Residue swaps in a minibinder against a DUF5082 domain-containing protein

The target is a DUF5082 domain-containing protein, with this sequence: MGQVDYNHINQLQRQVDQHRASLSTATAEIASIDEKLERLRCAKASVGAIQGDVHQIKVSVMAKRDQPDWKGERKDRLMSSWEEFSHDYHHFQLELDAYYDAICDTITRLENQKYEQQGLIGWCQSMINSLGNEIEKLFHIREG

The starting binder is: DRDRRDRRRRRRRRRRRRRRRQRKFVERMHKVLEQLEEFLELLRESGGDPDFPDPSIQDDFEKIMEELKEIFEEVREVEEEID

In silico complex, binder last:
């Protein structure tokens, strides 16, 4: 067995330690992202159900709007009030749809961030494996 | 350092857009409930009118009012859970 270069081995080991720290950080980041995704997916399902309920109320209200037998100033006031309600309800539906879409966008953004962390983990694992091979070879260097 | 600054800037912009959207959404919910309450008051005032065609309309809209209140509470709960 040749002379072992412990200074070089120690330098490579410090690089391994740096990659292990990065690996640990990326793993913790993925756990944090998964927790947020769980909450967001539940929220997405809840908002989706609310969108359905809001739609059904609109359908029910429109079916009841047509009252052909009543007349006069009270009817005119009711129809005016109805138009204001209907206008703002429509805009509420649009804003709820936008909210649903924003949740979907956030989920997608977090999923993409998770893919980036998984890529970093793969890179760190590859570097650790390659450095480990170099360290093993340095232990087995023969004079020569 | 540039990449860290850019990430902070993008995150801050997303937070501002979300807060503005949430504020407008809460305002819209309150407006809708206010307008429906006003409409129901007009319907209740009409109850003594002999030309009023269908007394069940008031009951139907009162049910709708309660359903909207429940839905708006659910929306607020979802918003709190995300934050």
């Amino acid at each position: 067995m040749g002379q072992v270069d412990y200074n070089h081995i120690n330098q490579l080991q410090r690089q391994v330690d740096q990659h292990r720290a990065s690996l640990s950080t990326a793993t913790a980041e993925i756990a944090s992202i998964d927790e947020k995704l769980e909450r967001l997916r539940c929220a997405k399902a809840s908002v989706g159900a609310i969108q359905g309920d809001v739609h059904q109320i609109k359908v029910s209200v429109m079916a009841k709007r047509d009252q052909p037998d009543w007349k006069g100033e009270r009817k005119d006031r009711l129809m005016s009030s109805w138009e204001e309600f209907s206008h703002d309800y429509h805009h509420f539906q649009l804003e709820l749809d936008a909210y649903y879409d924003a949740i979907c966008d956030t989920i997608t953004r977090l999923e993409n961030q998770k893919y980036e962390q998984q890529g970093l983990i793969g890179w760190c694992q590859s570097m650790i494996n390659s450095l480990g091979n170099e360290i093993e070879k340095l232990f087995h260097i023969r004079e020569g | 350092d540039r990449d860290r600054r850019d990430r902070r800037r993008r995150r801050r912009r997303r937070r501002r857009r979300r807060r503005r959207r949430q504020r407008k959404f809460v305002e819209r919910m309150h407006k809708v409930l206010e307008q429906l309450e006003e409409f129901l008051e007009l319907l209740r005032e009409s109850g003594g009118d002999p030309d009023f065609p269908d007394p069940s309309i008031q009951d139907d809209f009162e049910k709708i009012m309660e359903e909207l209140k429940e839905i708006f509470e659910e929306v607020r709960e979802v918003e709190e859970e995300i934050d």

All structures and changes in binding described here are predictions, and none has been measured.

The first variant, I82→H, ranks far worse than the start. Binder I82, at the end of the second helix, sits against the target's L40, A43 and I103. With histidine there, the complex cannot be modelled reliably, so the new contacts are unknown. A polar ring probably suits this greasy patch poorly.

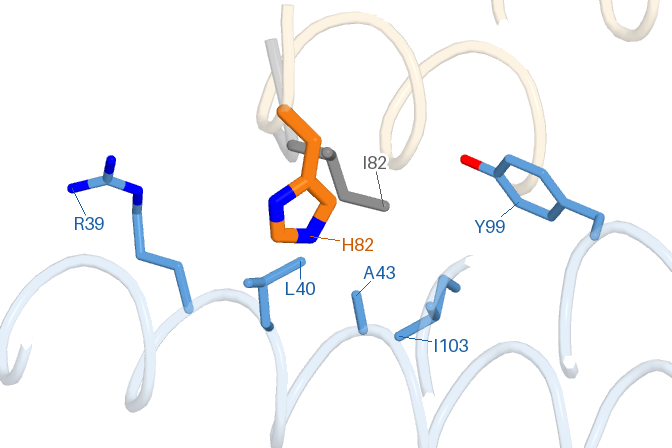
I82→H laid onto the earlier pose near target L40, A43 and I103, with the old side chain gray, the new one orange and target residues blue. Throughout, dashed lines are the polar contacts of just the one model drawn; the discussion ignores those that don't recur across predictions.

With S46→I, predicted affinity falls. The serine, on the binder's first helix, only grazes target R74 and L78, while isoleucine rests against both and reaches W70. Elsewhere, binder V32 loses target F85 and binder P53 loses target D69. The added nonpolar contact may not be enough to pay for that disturbance.

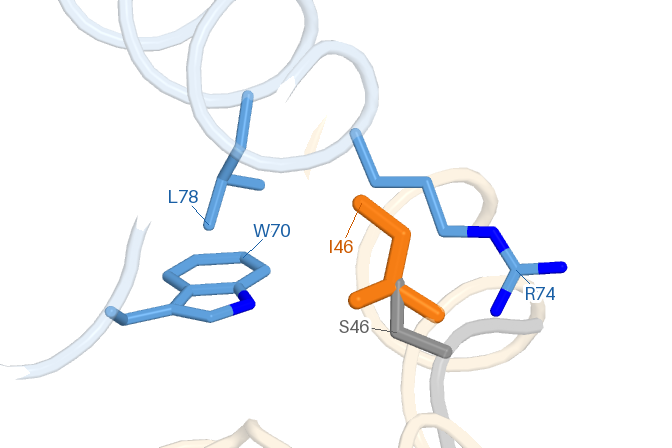
S46→I with target W70, R74 and L78.

F61→I is predicted to impair binding severely. In the second helix, binder F61 lies against target K64 and W82, and the isoleucine variant has no dependable placement. Both side chains are hydrophobic, so the ring's reach and flat shape may be what is missed.

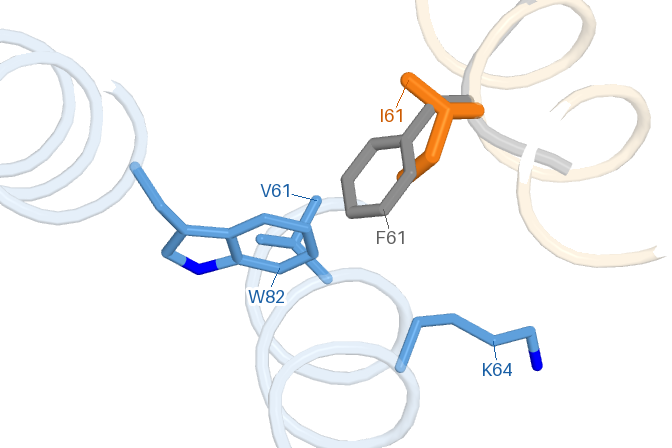
F61→I with target V61, K64 and W82.

K24→N comes out behind in the prediction. This first-helix lysine just brushes target E95, and asparagine makes no lasting contact. Binder Q35 also loses target F85, and the binder's loop residues F52 and P53 lose target W70 and D69, respectively. Removing a positive charge near a glutamate could contribute, as could asparagine's weaker preference for helices.

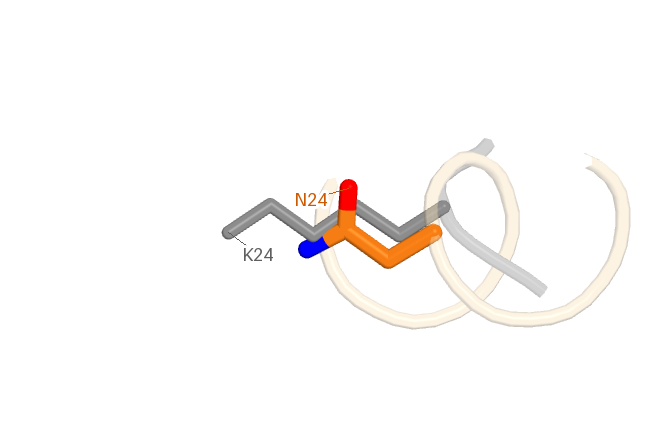
K24→N with the old binder laid onto the new pose and no target residue close enough to draw.

Predicted affinity falls sharply with L68→G. Binder L68 extends from the second helix to target I57, F85 and Y89, and glycine keeps hold of none of them. Binder E67 picks up target I57, but the swap likely leaves a hydrophobic cavity and loosens the helix.

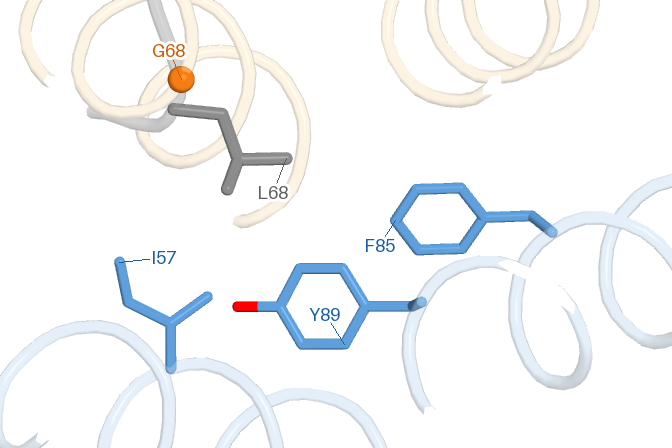
L68→G with target I57, F85 and Y89.

L42→F also ranks much worse. The leucine, late in the binder's first helix, nestles against target R77 and L78. Phenylalanine leaves the binding arrangement uncertain, perhaps because its rigid ring is too bulky for that space.

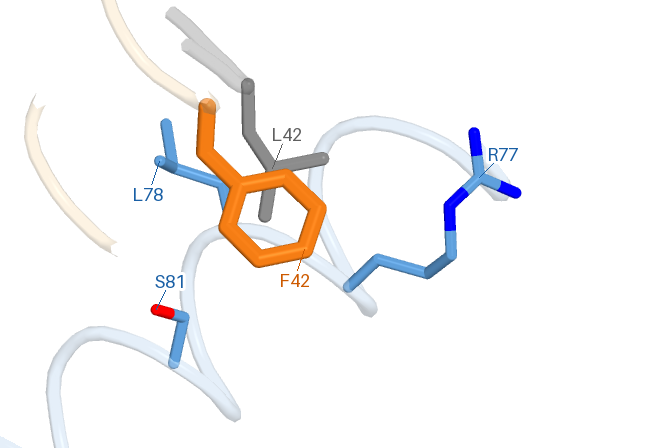
L42→F with target R77, L78 and S81.

F25→T is predicted to diminish binding greatly. From the first helix, binder F25 covers target F92, E95, L96 and Y99, a largely aromatic and aliphatic surface. No trustworthy complex emerges with threonine, which is presumably too small and polar to cover it.

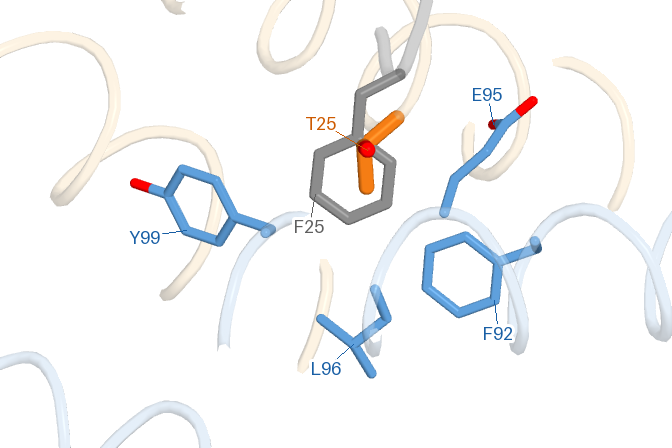
F25→T laid onto the earlier pose, with target F92, E95, L96 and Y99.

Q35→H leaves predicted affinity about where it was, and the glutamine stays. Binder Q35, in the first helix, touches target E84, F85 and D88 and hydrogen bonds to D88. Histidine keeps that bond and the contacts with E84 and F85, while a backbone hydrogen bond appears between binder F39 and target S81. Either polar side chain seems able to serve the aspartate.

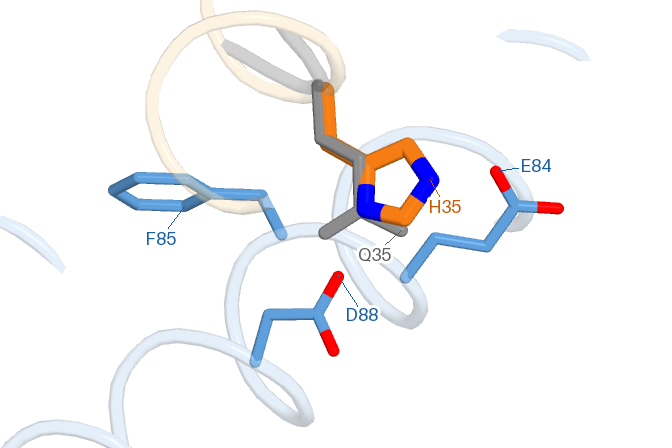
Q35→H with target E84, F85 and D88.

F39→P comes out far behind in the prediction. Binder F39 rests on target L78, S81 and W82, and the proline variant cannot be placed with any certainty. Proline both removes the aromatic ring and disrupts the first helix's backbone hydrogen bonding, so either could be responsible.

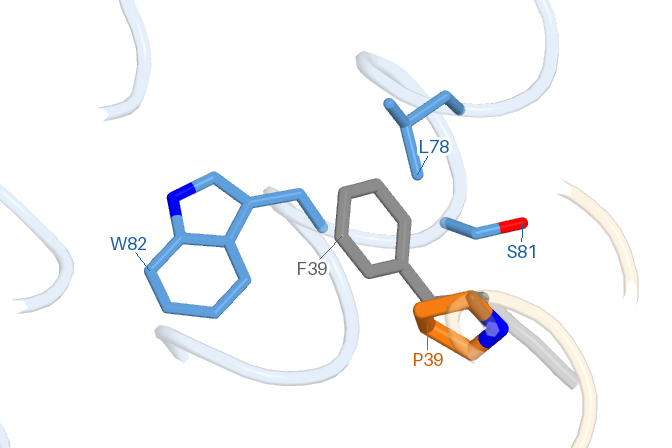
F39→P with target L78, S81 and W82.

V78→F is predicted to impair binding heavily. Binder V78, in the second helix, faces the target's small A43, and phenylalanine yields no reliable complex. A valine opposite an alanine suggests a close approach between helices, with little room for a ring.

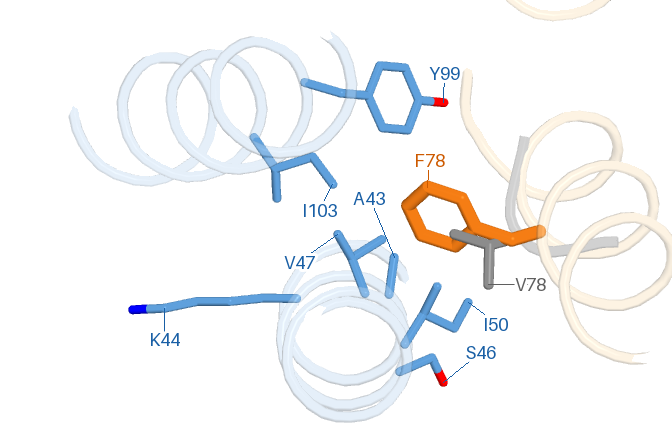
V78→F with target A43 and its neighbours, including V47, Y99 and I103.

L36→T ranks worse. The first-helix leucine leans on target F85, which threonine scarcely reaches. Nearby, binder V32 trades target F85 for F92, binder F61 gains F85, and binder I64 loses target V61. The shorter, more polar side chain probably fills this hydrophobic spot less well.

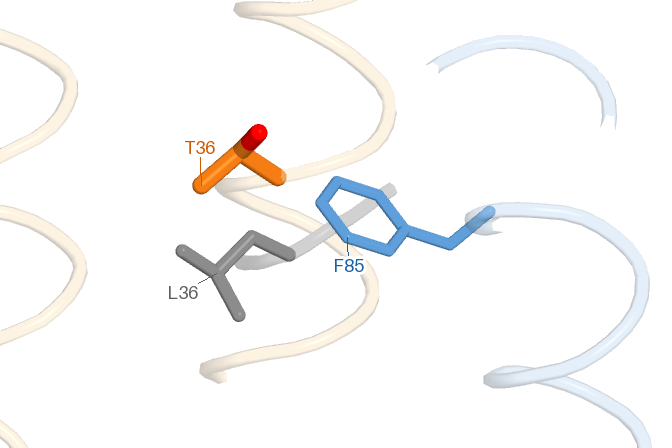
L36→T with target F85.

S46→Y is predicted to improve binding, and this variant replaces the start as the best design so far. Where the binder's serine only skims target R74 and L78, tyrosine lies against W70, R74 and L78 and hydrogen bonds to R77. Isoleucine touched W70, R74 and L78 too and fell behind, so the longer reach and polar tip are the likelier advantages. The gain comes despite binder P53 losing target D69 and binder F61 losing target W82.

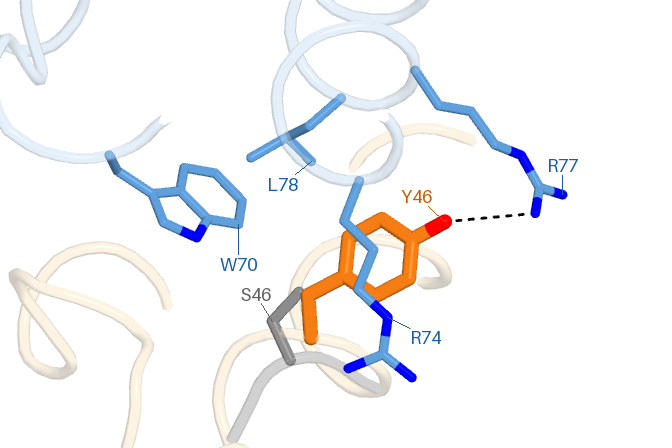
S46→Y with target W70, R74, R77 and L78.

R28→T ranks about level with the Y46 design and is not carried forward. Binder R28, in the first helix, forms salt bridges with target D88 and E95. Threonine gives these up, and binder Q35 loses its hydrogen bond to D88, but position 28 still touches target H91, F92 and E95. The salt bridges may add little overall, since charged groups give up favorable contact with water to pair.

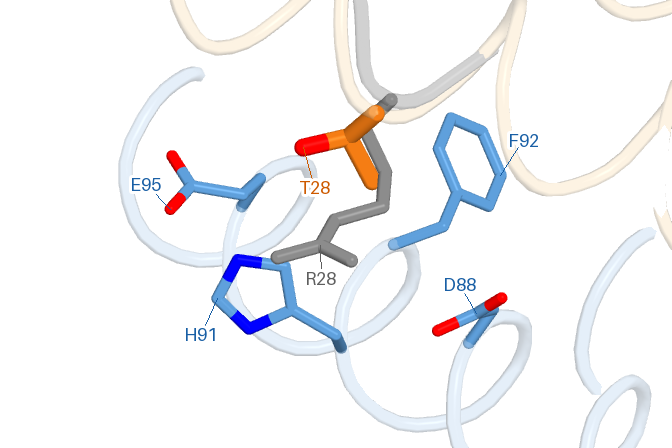
R28→T with target D88, H91, F92 and E95.

With L68→F, predicted affinity falls steeply. The binder's leucine meets target I57, F85 and Y89, whereas phenylalanine keeps only Y89 and reaches F92, which binder F72 then loses. Taken with the glycine result, this suggests a site that needs filling but is particular about size and shape.

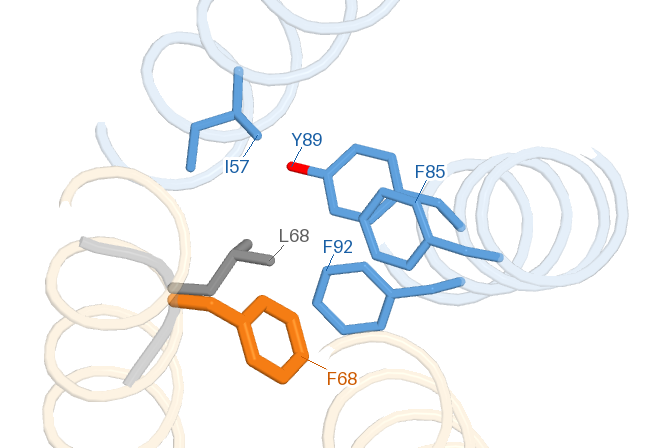
L68→F with target I57, F85, Y89 and F92.

P53→N is predicted to boost binding and joins Y46 in the best design so far. In the loop between the binder's helices, the proline touches target Q67 and W70, while asparagine has no persistent target contact. The binder settles differently, however. Its F39 gains target V61 and R65, its Y46 lies against target R77, its V32 loses target F85, and its R14 leaves the like-charged target R109.

The second helix also slides along the target, so that binder F61 now meets target I57, Y89 and F92, and binder L68 meets target I50, F92 and L96. The benefit is probably indirect, with a less constrained loop allowing the helices a better seat.

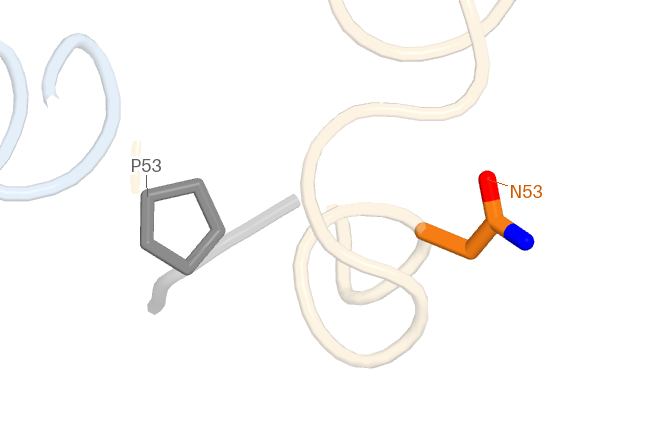
P53→N with the old binder laid onto the new pose and no target residue close enough to draw.

Y46→R makes little difference to the prediction, so the tyrosine stays. Binder Y46 contacts target W70, R74 and R77, with a hydrogen bond to R77. Arginine keeps only R74, adding a hydrogen bond to it that involves the backbone. Tyrosine's particular contacts thus appear replaceable, and what the two share is a long side chain with a polar end.

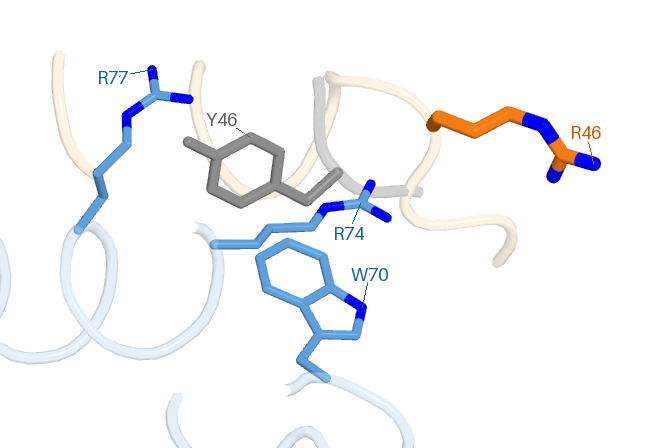
Y46→R with target W70, R74 and R77.

Predicted affinity holds steady with R10→Q, which is not kept. Neither residue at this early first-helix position stays in touch with the target. Binder E74 gains a contact with target R39, to no evident effect.

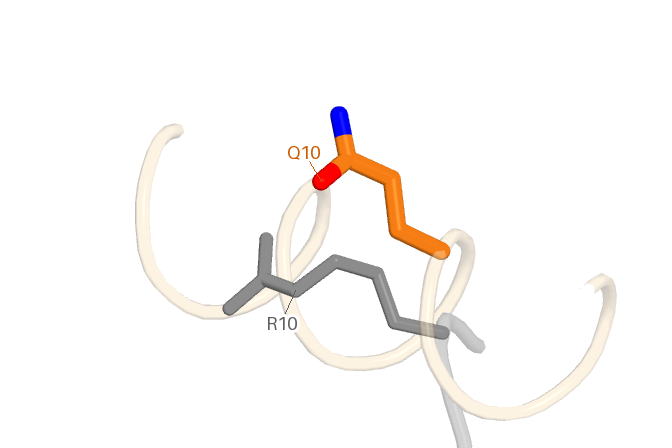
R10→Q, with no target residue close enough to draw.

E38→D ranks about the same as the best design so far and is left out. The glutamate, on the binder's first helix, sits near the similarly charged target E84. Aspartate withdraws from it and lightly touches target S81, while binder L42 loses target R77. Any relief of repulsion may be small or offset by that loss.

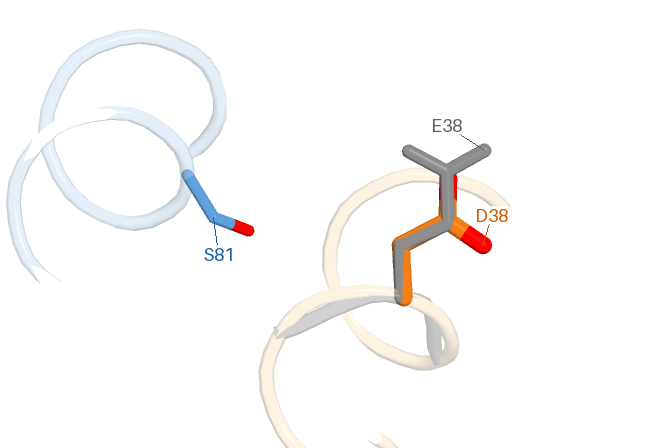
E38→D with target S81.

V32→I is about neutral in the prediction and is not adopted. Binder V32, in the first helix, touches target D88 and Y89, and isoleucine adds F85 and F92. There seems to be room for the extra carbon, though the contacts do not explain why it brings no gain.

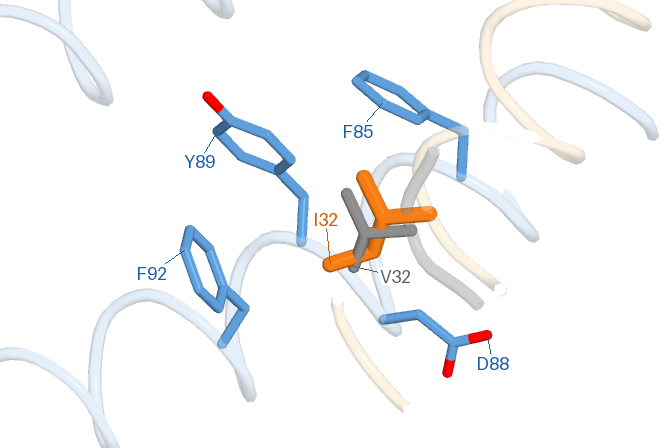
V32→I with target F85, D88, Y89 and F92.

The best design overall carries S46→Y + P53→N. It ranks far better than the start, and its interface is modelled with confidence. Its sequence is: DRDRRDRRRRRRRRRRRRRRRQRKFVERMHKVLEQLEEFLELLREYGGDPDFNDPSIQDDFEKIMEELKEIFEEVREVEEEID

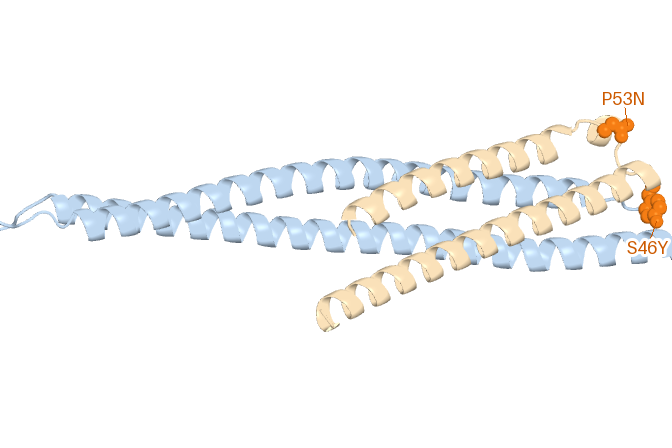
The final complex, with the target pale blue, the binder pale orange and the side chains that differ from the start as orange spheres.

For this target, the predictions favor a binder whose two helices lay well-fitted hydrophobic side chains along the target's helices. The first helix wants a large ring at F25 against target F92 and L96, another at F39 against target L78 and W82, and leucines at 36 and 42 against target F85 and L78, respectively. Position 46 does best with a long, polar-ended side chain, tyrosine or arginine, near target R74. In the loop, asparagine is favored over proline at 53.

On the second helix, the predictions favor aromatic F61, medium-sized L68, compact V78 and nonpolar I82, although these were tested only before that helix moved. In the final model, F61 and L68 flank target F92, while V78 sits by target K36 and L40 and I82 by target K36 and L110. Binder E74, E77 and E81 pair with target R39, but their contribution is untested.

Binder positions 10, 28, 32, 35 and 38 each tolerate the swap tried, whereas K24 is better left a lysine than made an asparagine. The predictions argue against small or polar replacements for the hydrophobic anchors, rings at 42, 68 or 78, isoleucine at 46 or 61, and proline or glycine at the helical contact positions where they were tried.